# Nanobody swaps against Immunity protein 50

The starting design was a nanobody (VHH) that sat against Immunity protein 50, from Actinomycetes, mainly through CDR2, with support from CDR1, CDR3 and the framework. All structures and effects on binding were computed with a model rather than measured.

Target sequence, possibly a single domain: MHERSVLAIEFPLRMDRQFQLWSYQVSHRVLLLRSNITRDATSRVDLMFRSVSAMELRSRYEWISVDLASDSRREQLSSLGVEVAAGAHLFSIESAFPGAGYVVAGSFYYAEDDMDYGQPSSIDHPELAHRQISSGEFG

Starting nanobody: QLQLVESGGGLVQAGGSMRLSCAASRNAEILAYGWHRQAPGKQRELVAKITKYVTLYADSVKGRFTISRDNTKNTVYLQMNSLKVEDTAVYYCAALERESYRQYWGQGTQVTVSS

In silico complex, binder last:
Amino acid sequence: MHERSVLAIEFPLRMDRQFQLWSYQVSHRVLLLRSNITRDATSRVDLMFRSVSAMELRSRYEWISVDLASDSRREQLSSLGVEVAAGAHLFSIESAFPGAGYVVAGSFYYAEDDMDYGQPSSIDHPELAHRQISSGEFG
Amino acid sequence: QLQLVESGGGLVQAGGSMRLSCAASRNAEILAYGWHRQAPGKQRELVAKITKYVTLYADSVKGRFTISRDNTKNTVYLQMNSLKVEDTAVYYCAALERESYRQYWGQGTQVTVSS
Repeated sequence: MHERSVLAIEFPLRMDRQFQLWSYQVSHRVLLLRSNITRDATSRVDLMFRSVSAMELRSRYEWISVDLASDSRREQLSSLGVEVAAGAHLFSIESAFPGAGYVVAGSFYYAEDDMDYGQPSSIDHPELAHRQISSGEFG
Repeated sequence: QLQLVESGGGLVQAGGSMRLSCAASRNAEILAYGWHRQAPGKQRELVAKITKYVTLYADSVKGRFTISRDNTKNTVYLQMNSLKVEDTAVYYCAALERESYRQYWGQGTQVTVSS
């Protein structure tokens, strides 16, 4: 049974689980943050940004909140030289500590699936879409 | 097998509200509940989904519909506010069970929004 519609992500996307910077791929400038299956987390969650032009991240987060940047956050980052081109978006990253980060990207994707920590993302591997518990996009 | 029974549908005026409920037949660990709808002559579309971690909505209902769950009652809800004629459809709940990794469907409940 094919799922026809793709759900829009509602911001802020808050997940009370640990994430790590998993990979950055130069091809198409793809940033992946991942929270793997653990004893207390029965699914894997991937957060993927595409067409990334700027970012500031920590290597690990105790929990994560991804939001579209507020006007004040946008002004703050603009004063530091962070530019957001037409068609791109500024995402703010929040966590248990101040200055958790940001990403400037063309699009943002979420997927929850049953894959093991080393397996490819179900977001950009259509043959794995049937493994998804939920998914969403913005951009 | 897991059975899902929807309730709460009916006739409502545009601008009104309606709450749908969907009860699972046994205590099962559900990875995701979804609400889908199918209007006459259209393909079934996913309108809301809830997992342990997120709630997600179709653009056409965002800000108006709220999905929630009560695990103690094995029930998922869809609160529909500011209803529009285009929300008229048969609404189906779906549940993805962890143990079987199967998606189960209810029989559907009609929601009709009159102008």

Residues were numbered sequentially along each chain, not by an antibody scheme. Binder Leu31, Leu96 and Tyr101 gathered around target Ile133, whose backbone formed a hydrogen bond with binder Lys49. In CDR2, Thr51 and Tyr53 hydrogen-bonded to target Glu112 and Arg17, respectively, while Val54 and Leu56 covered target Leu7, Leu13 and Tyr110. The backbone of binder Tyr57 paired with that of target Ala8.

Each trial made one or more swaps in the template, meaning the best binder up to that point.

## Trial 1: Leu31Ser

Leu31Ser was predicted to weaken binding sharply. The CDR1 leucine had rested against target Ile133, and with serine the model found no reliable placement for the nanobody. A small polar side chain probably could not supply the nonpolar cover that isoleucine favors. The starting design remained the template.

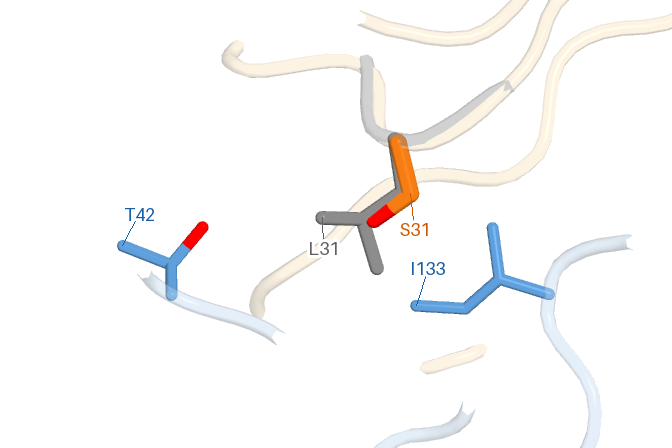
Leu31Ser beside target Thr42 and Ile133, with the old side chain in gray, the new one in orange and target residues in blue. The close-ups each come from a single predicted structure, whose polar contacts are dashed; the text goes by what most predictions agree on, which may be fewer bonds.

## Trial 2: Thr51Lys + Arg98Thr + Tyr101Arg

Thr51Lys + Arg98Thr + Tyr101Arg was predicted to be highly deleterious and was dropped. In the template, Thr51 had hydrogen-bonded to target Glu112, Arg98 had touched target Thr42, and Tyr101 had lain against target Asp114 and Ile133. Although the new positive charges replaced residues near acidic groups, no dependable complex emerged, and no single swap could be blamed.

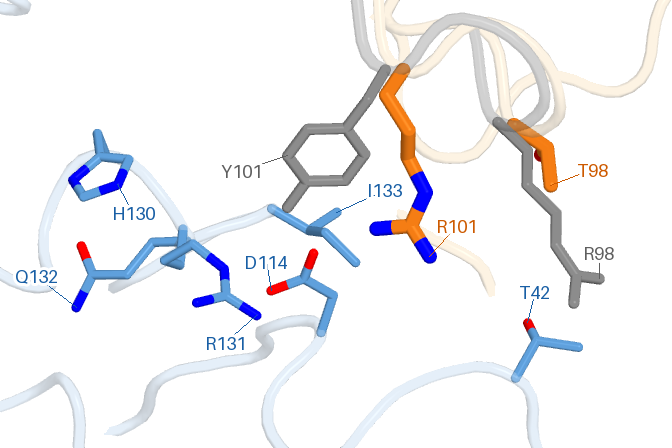
Tyr101Arg and Arg98Thr, overlaid on the earlier pose, near target Thr42, Asp114 and Ile133.

## Trial 3: Glu29Leu

The model predicted Glu29Leu to be neutral, so the template stayed. The CDR1 glutamate had only grazed target Thr42, and leucine made no lasting contact. This position seemed too peripheral for its charge to matter much.

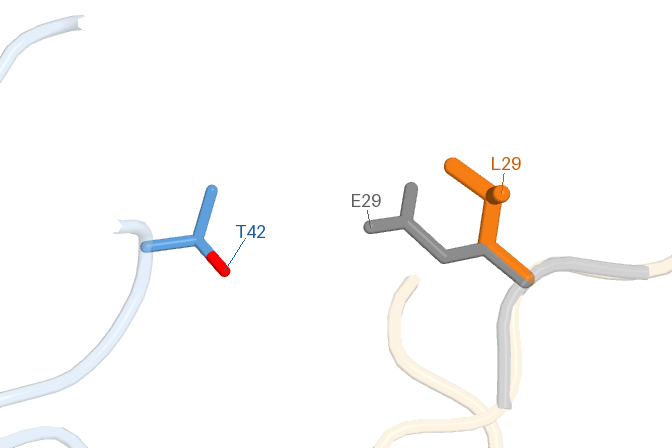
Glu29Leu near target Thr42.

## Trial 4: Val54Trp + Tyr57Asp

With Val54Trp + Tyr57Asp, the nanobody was far less likely to bind, by the model. Binder Val54 had nestled against target Leu13 and Tyr110, and binder Tyr57 against target Glu10. The variant could not be placed with confidence. Tryptophan may have been too bulky, or aspartate may have repelled the target glutamate. Neither was kept.

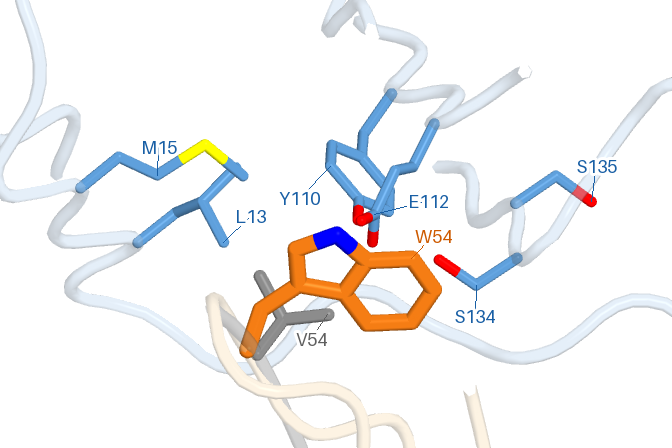
Val54Trp, overlaid on the earlier pose, among target Leu13, Met15 and Tyr110.

## Trial 5: Tyr57Phe + Tyr101Phe

Tyr57Phe + Tyr101Phe was predicted to strengthen binding and became the template. Each swap removed a hydroxyl and preserved a ring. In CDR2, Phe57 retained the backbone hydrogen bond to target Ala8 and the contact with target Glu10. In CDR3, Phe101 lost the hydrogen bond to the backbone of target Arg131 but leaned on that residue, alongside target Asp114 and Ile133. Binder Tyr53 also reached target Met15. Less polar rings may have been easier to bury, though the two swaps could not be credited separately.

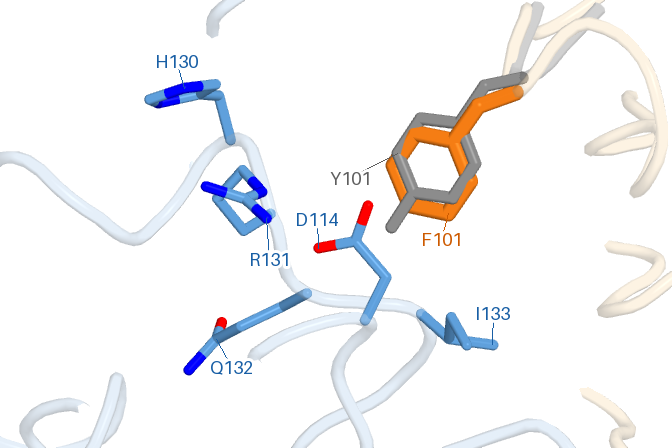
Tyr101Phe with target Asp114, Arg131 and Ile133.

## Trial 6: Leu56Met

Leu56Met was predicted to be harmless, with no clear advantage, and was not adopted. The CDR2 leucine had touched target Leu7, and methionine extended that contact to target Tyr110 and Ser135. The cost of ordering a more flexible chain may have offset its longer reach.

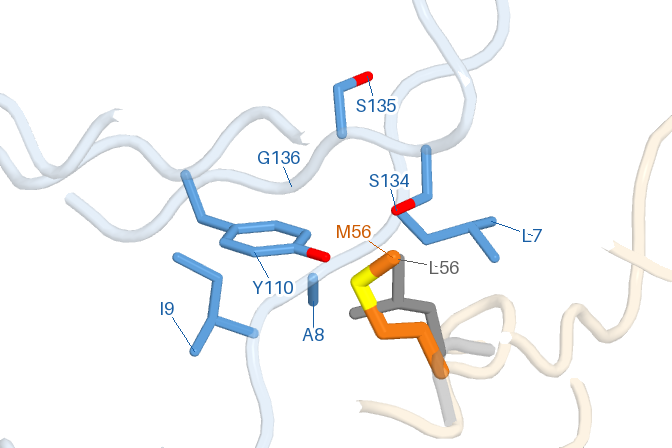
Leu56Met beside target Leu7, Tyr110 and Ser135.

## Trial 7: Tyr53Asn + Val54Tyr + Leu56Tyr

Predicted binding diminished greatly with Tyr53Asn + Val54Tyr + Leu56Tyr, and the template stood. Binder Tyr53 had spanned target Met15, Arg17 and Glu112, while binder Val54 and Leu56 had met target Tyr110 and Leu7. The variant had no convincing bound arrangement. Removing one ring and adding two nearby plausibly spoiled the shape of CDR2.

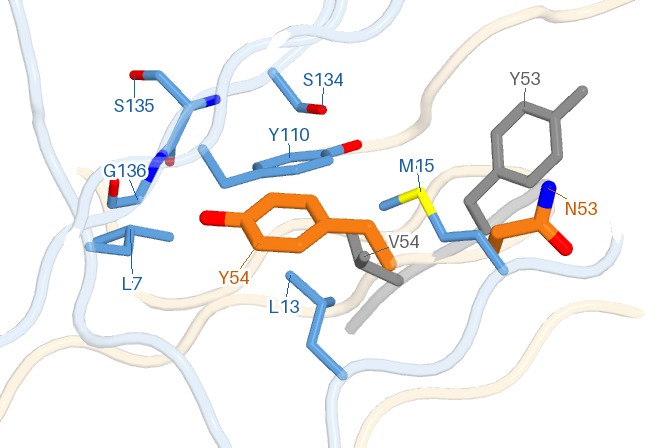
Tyr53Asn and Val54Tyr, overlaid on the earlier pose, near target Leu13, Met15 and Tyr110.

## Trial 8: Thr51Ser

Thr51Ser was predicted to be beneficial and was carried forward. The CDR2 threonine had hydrogen-bonded to target Glu112, whereas serine bonded to target Ser134. Losing the methyl group may have freed the hydroxyl to adopt a more favorable orientation. The gain came even though binder Arg98 no longer rested against target Thr42.

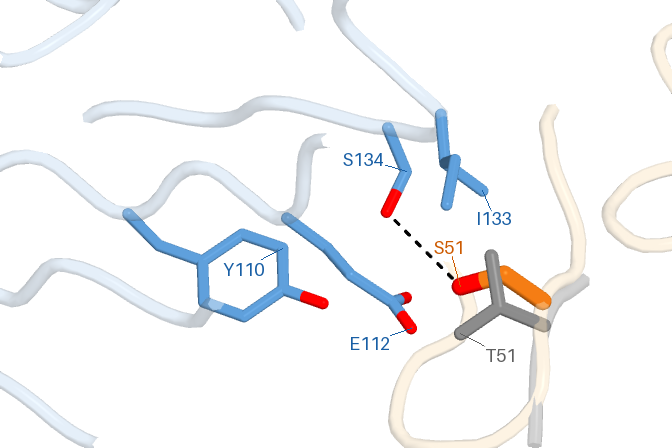
Thr51Ser with target Glu112 and Ser134.

## Trial 9: Tyr53Phe

Tyr53Phe was predicted to weaken binding. The CDR2 ring still lay against target Met15, Arg17 and Glu112, but its hydrogen bond to the arginine was gone. New contacts elsewhere, including one between binder Leu56 and target Tyr110, did not compensate. This hydroxyl appeared to have a useful polar partner, and the template kept its tyrosine.

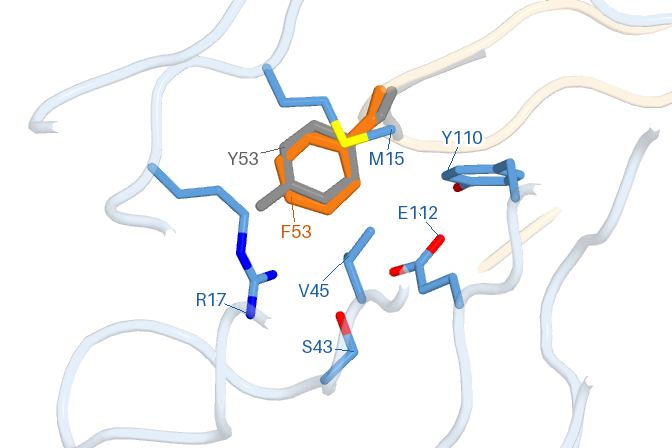
Tyr53Phe among target Met15, Arg17 and Glu112.

## Trial 10: Phe57Tyr + Phe101Tyr

Restoring both hydroxyls through Phe57Tyr + Phe101Tyr was predicted to be harmful. Binder position 57 kept the same contacts, and binder Tyr101 regained its hydrogen bond to the backbone of target Arg131. That bond perhaps failed to repay the cost of stripping water from the hydroxyls. Both phenylalanines stayed, now favored with either serine or threonine at binder position 51.

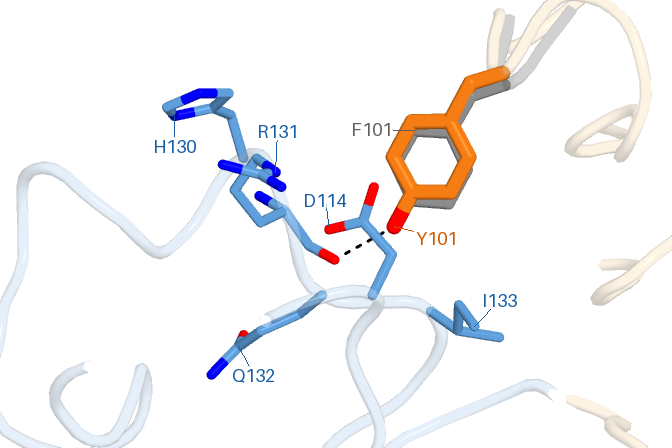
Phe101Tyr beside target Asp114, Arg131 and Ile133.

## Trial 11: Leu31Tyr

Leu31Tyr made the design much less likely to bind, by the model, and was discarded. Tyrosine preserved the CDR1 contact with target Ile133 and added a hydrogen bond to the backbone of target Thr42. Meanwhile, binder Ser51 switched from target Ser134 to Glu112. The larger ring may have shifted the fit, but the contacts did not readily explain so large a loss.

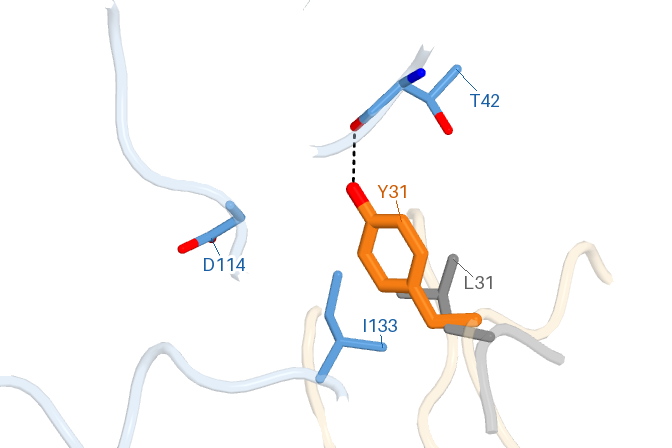
Leu31Tyr near target Thr42, Asp114 and Ile133.

## Trial 12: Ser51Gly + Phe57Pro + Phe101Leu

Ser51Gly + Phe57Pro + Phe101Leu was predicted to be very harmful, leaving the template unchanged. No trustworthy pose was obtained. Glycine removed the hydroxyl that had bonded to target Ser134, and leucine replaced the ring beside target Arg131 and Ile133. Proline, which lacks an amide hydrogen and restricts the backbone, could have disturbed the pairing with target Ala8. Any of these might have contributed.

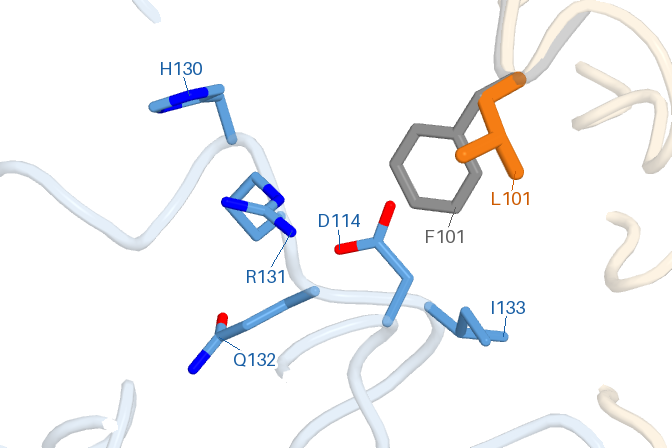
Phe101Leu, overlaid on the earlier pose, with target Asp114, Arg131 and Ile133.

## Trial 13: Tyr53Leu + Leu56Trp + Leu96Arg

The model predicted much weaker binding for Tyr53Leu + Leu56Trp + Leu96Arg, which was set aside. Its placement on the target was uncertain. Binder Leu53 could not reproduce the hydrogen bond to target Arg17, and Trp56 added bulk where leucine had fitted against target Leu7, Ile9, Ser135 and Gly136. In CDR3, Arg96 put a charge where leucine had met target Ile133. Each was a plausible liability, but none was isolated.

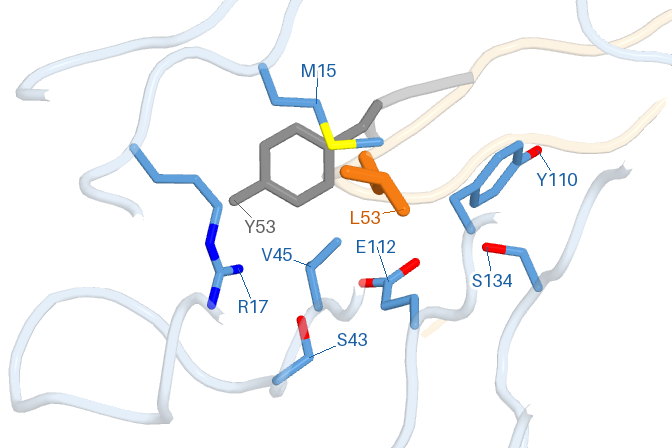
Tyr53Leu among target Met15, Arg17, Val45 and Glu112.

## Trial 14: Val54Leu

Val54Leu was predicted to diminish binding, so valine remained. Leucine kept the contact with target Tyr110 and reached target Ile9 and Ser135, but its CDR2 neighbors lost ground. Binder Tyr53 gave up its hydrogen bond to target Arg17 and its contact with target Glu112, and binder Leu56 parted from target Ser135. Even one extra carbon seemed enough to unsettle this patch.

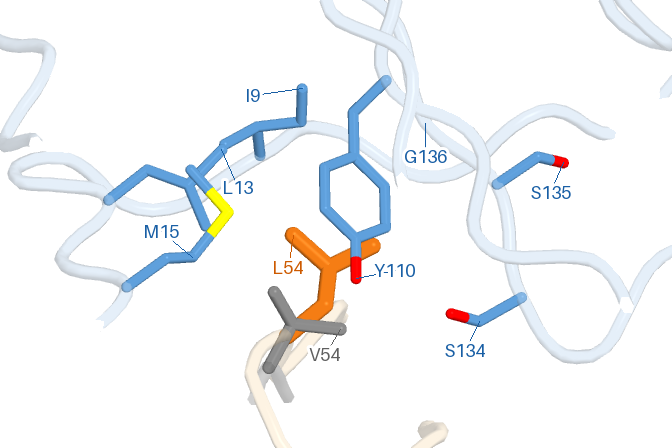
Val54Leu beside target Ile9, Tyr110 and Ser135.

## Trial 15: Phe57Met

Phe57Met was predicted to be deleterious and was not retained. Methionine preserved the backbone bond to target Ala8 and the contact with target Glu10, and binder Thr55 gained a hydrogen bond to that glutamate. The contacts offered no clear explanation, although a rigid ring may have suited this CDR2 site better than a flexible chain.

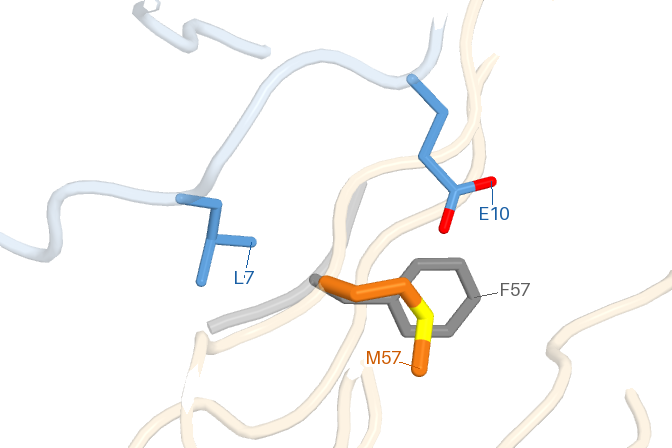
Phe57Met near target Leu7 and Glu10.

## Trial 16: Thr55Asn + Glu97Leu + Gln103Glu

Together, Thr55Asn + Glu97Leu + Gln103Glu were predicted to boost binding, and all three entered the template. CDR2 position 55 went from brushing target Glu10 to brushing target Ala8, while CDR3 positions 97 and 103 had no persistent target contact before or after. Elsewhere, binder Lys62 settled against target Ala8 and binder Arg98 against target Thr42. The benefit may have come indirectly through loop shape, and could not be assigned to one swap.

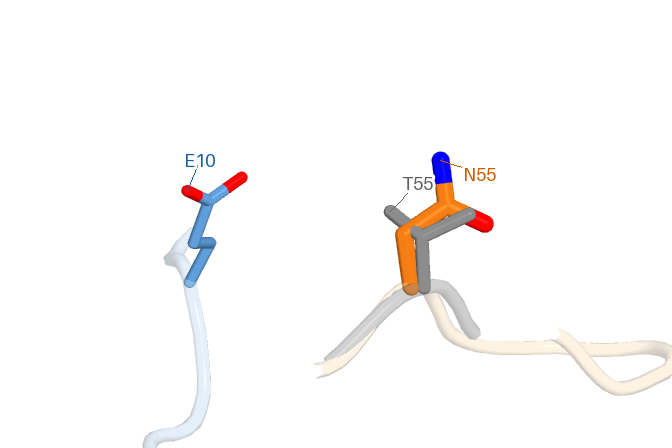
Thr55Asn near target Glu10.

## Trial 17: Lys52His + Val54Ile + Phe101Tyr

By the model, Lys52His + Val54Ile + Phe101Tyr left the nanobody less likely to bind, and the template held. Binder His52 lost lysine's marginal contact with target Glu112, while binder Ile54 added contacts with target Leu13 and Met15. Binder Tyr101 bonded to the backbone of target Arg131 but left target Ile133, and binder Ser51 traded target Ser134 for Glu112. These shifts echoed earlier trials without identifying a single cause.

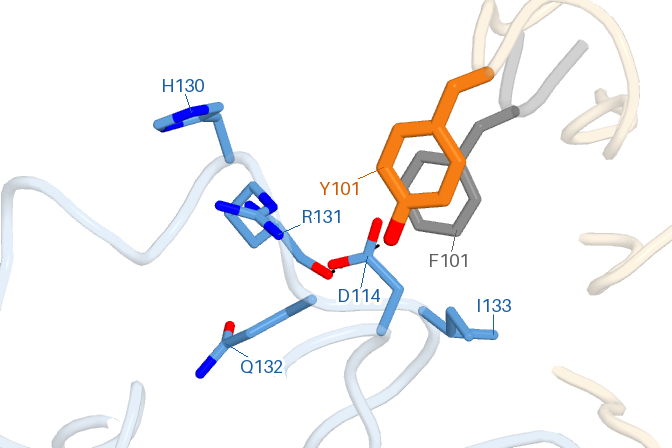
Phe101Tyr with target Asp114, Arg131 and Ile133.

## Trial 18: Phe57Arg + Arg98Leu

Phe57Arg + Arg98Leu was predicted to weaken binding severely and was rejected. Binder Arg57 formed a salt bridge with target Glu10 but lost the backbone bond to target Ala8, from which binder Lys62 also withdrew. Binder Leu98 kept neither the hydrogen bond nor the packing that arginine had made with target Thr42. The new charge pair apparently could not make up for these losses.

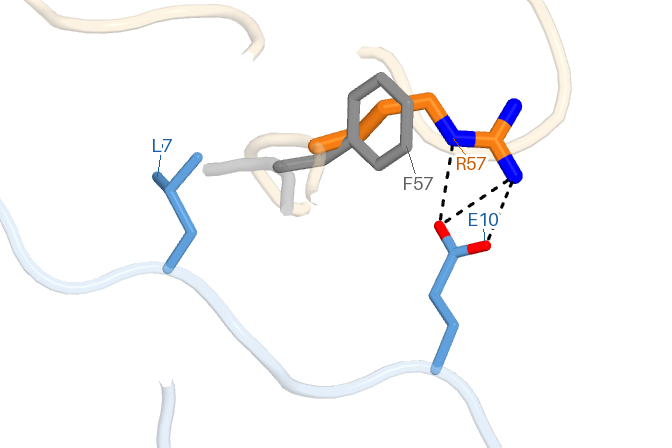
Phe57Arg beside target Leu7 and Glu10.

## Final design: Thr51Ser + Thr55Asn + Tyr57Phe + Glu97Leu + Tyr101Phe + Gln103Glu

The best design combined the swaps from trials 5, 8 and 16. It was predicted to bind far better than the start, with a confidently modelled interface.

Final nanobody: QLQLVESGGGLVQAGGSMRLSCAASRNAEILAYGWHRQAPGKQRELVAKISKYVNLFADSVKGRFTISRDNTKNTVYLQMNSLKVEDTAVYYCAALLRESFREYWGQGTQVTVSS

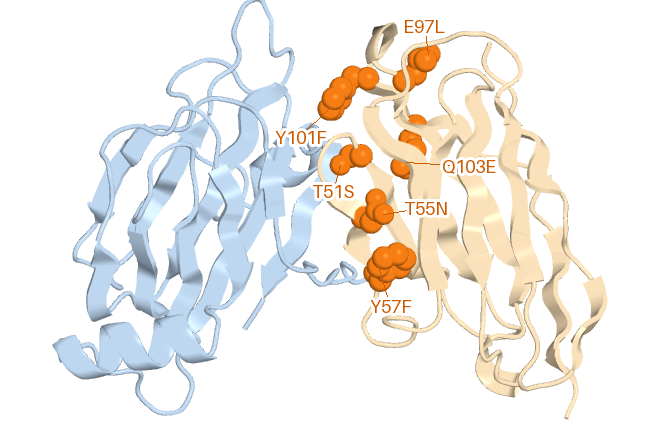
The whole final complex, with the target in pale blue, the binder in pale orange and side chains that differed from the start as orange spheres.

## What the predictions favored

The predictions favored nonpolar cover for target Ile133, supplied by binder Leu31, Leu96 and Phe101, with binder Lys49 hydrogen-bonding to its backbone. At position 31, leucine fared far better than either serine or tyrosine.

In CDR2, the preferred polar groups were the hydroxyls of Ser51, facing target Ser134, and Tyr53, facing target Arg17. Beside them, compact Val54 suited target Tyr110, and either leucine or methionine at binder position 56 suited target Leu7. Binder position 57 did best with an aromatic ring and an intact backbone bond to target Ala8. Phenylalanines at 57 and 101 were preferred to tyrosines as a pair. Binder Arg98 added a hydrogen bond to target Thr42, although it was never swapped alone.

The predictions argued against enlarging binder position 54, removing the Tyr53 hydroxyl, or drastically changing size or charge at several contact sites at once. An added hydrogen bond or salt bridge was no guarantee of stronger predicted binding. The favored designs combined conservative swaps within the interface with freer changes around its edge.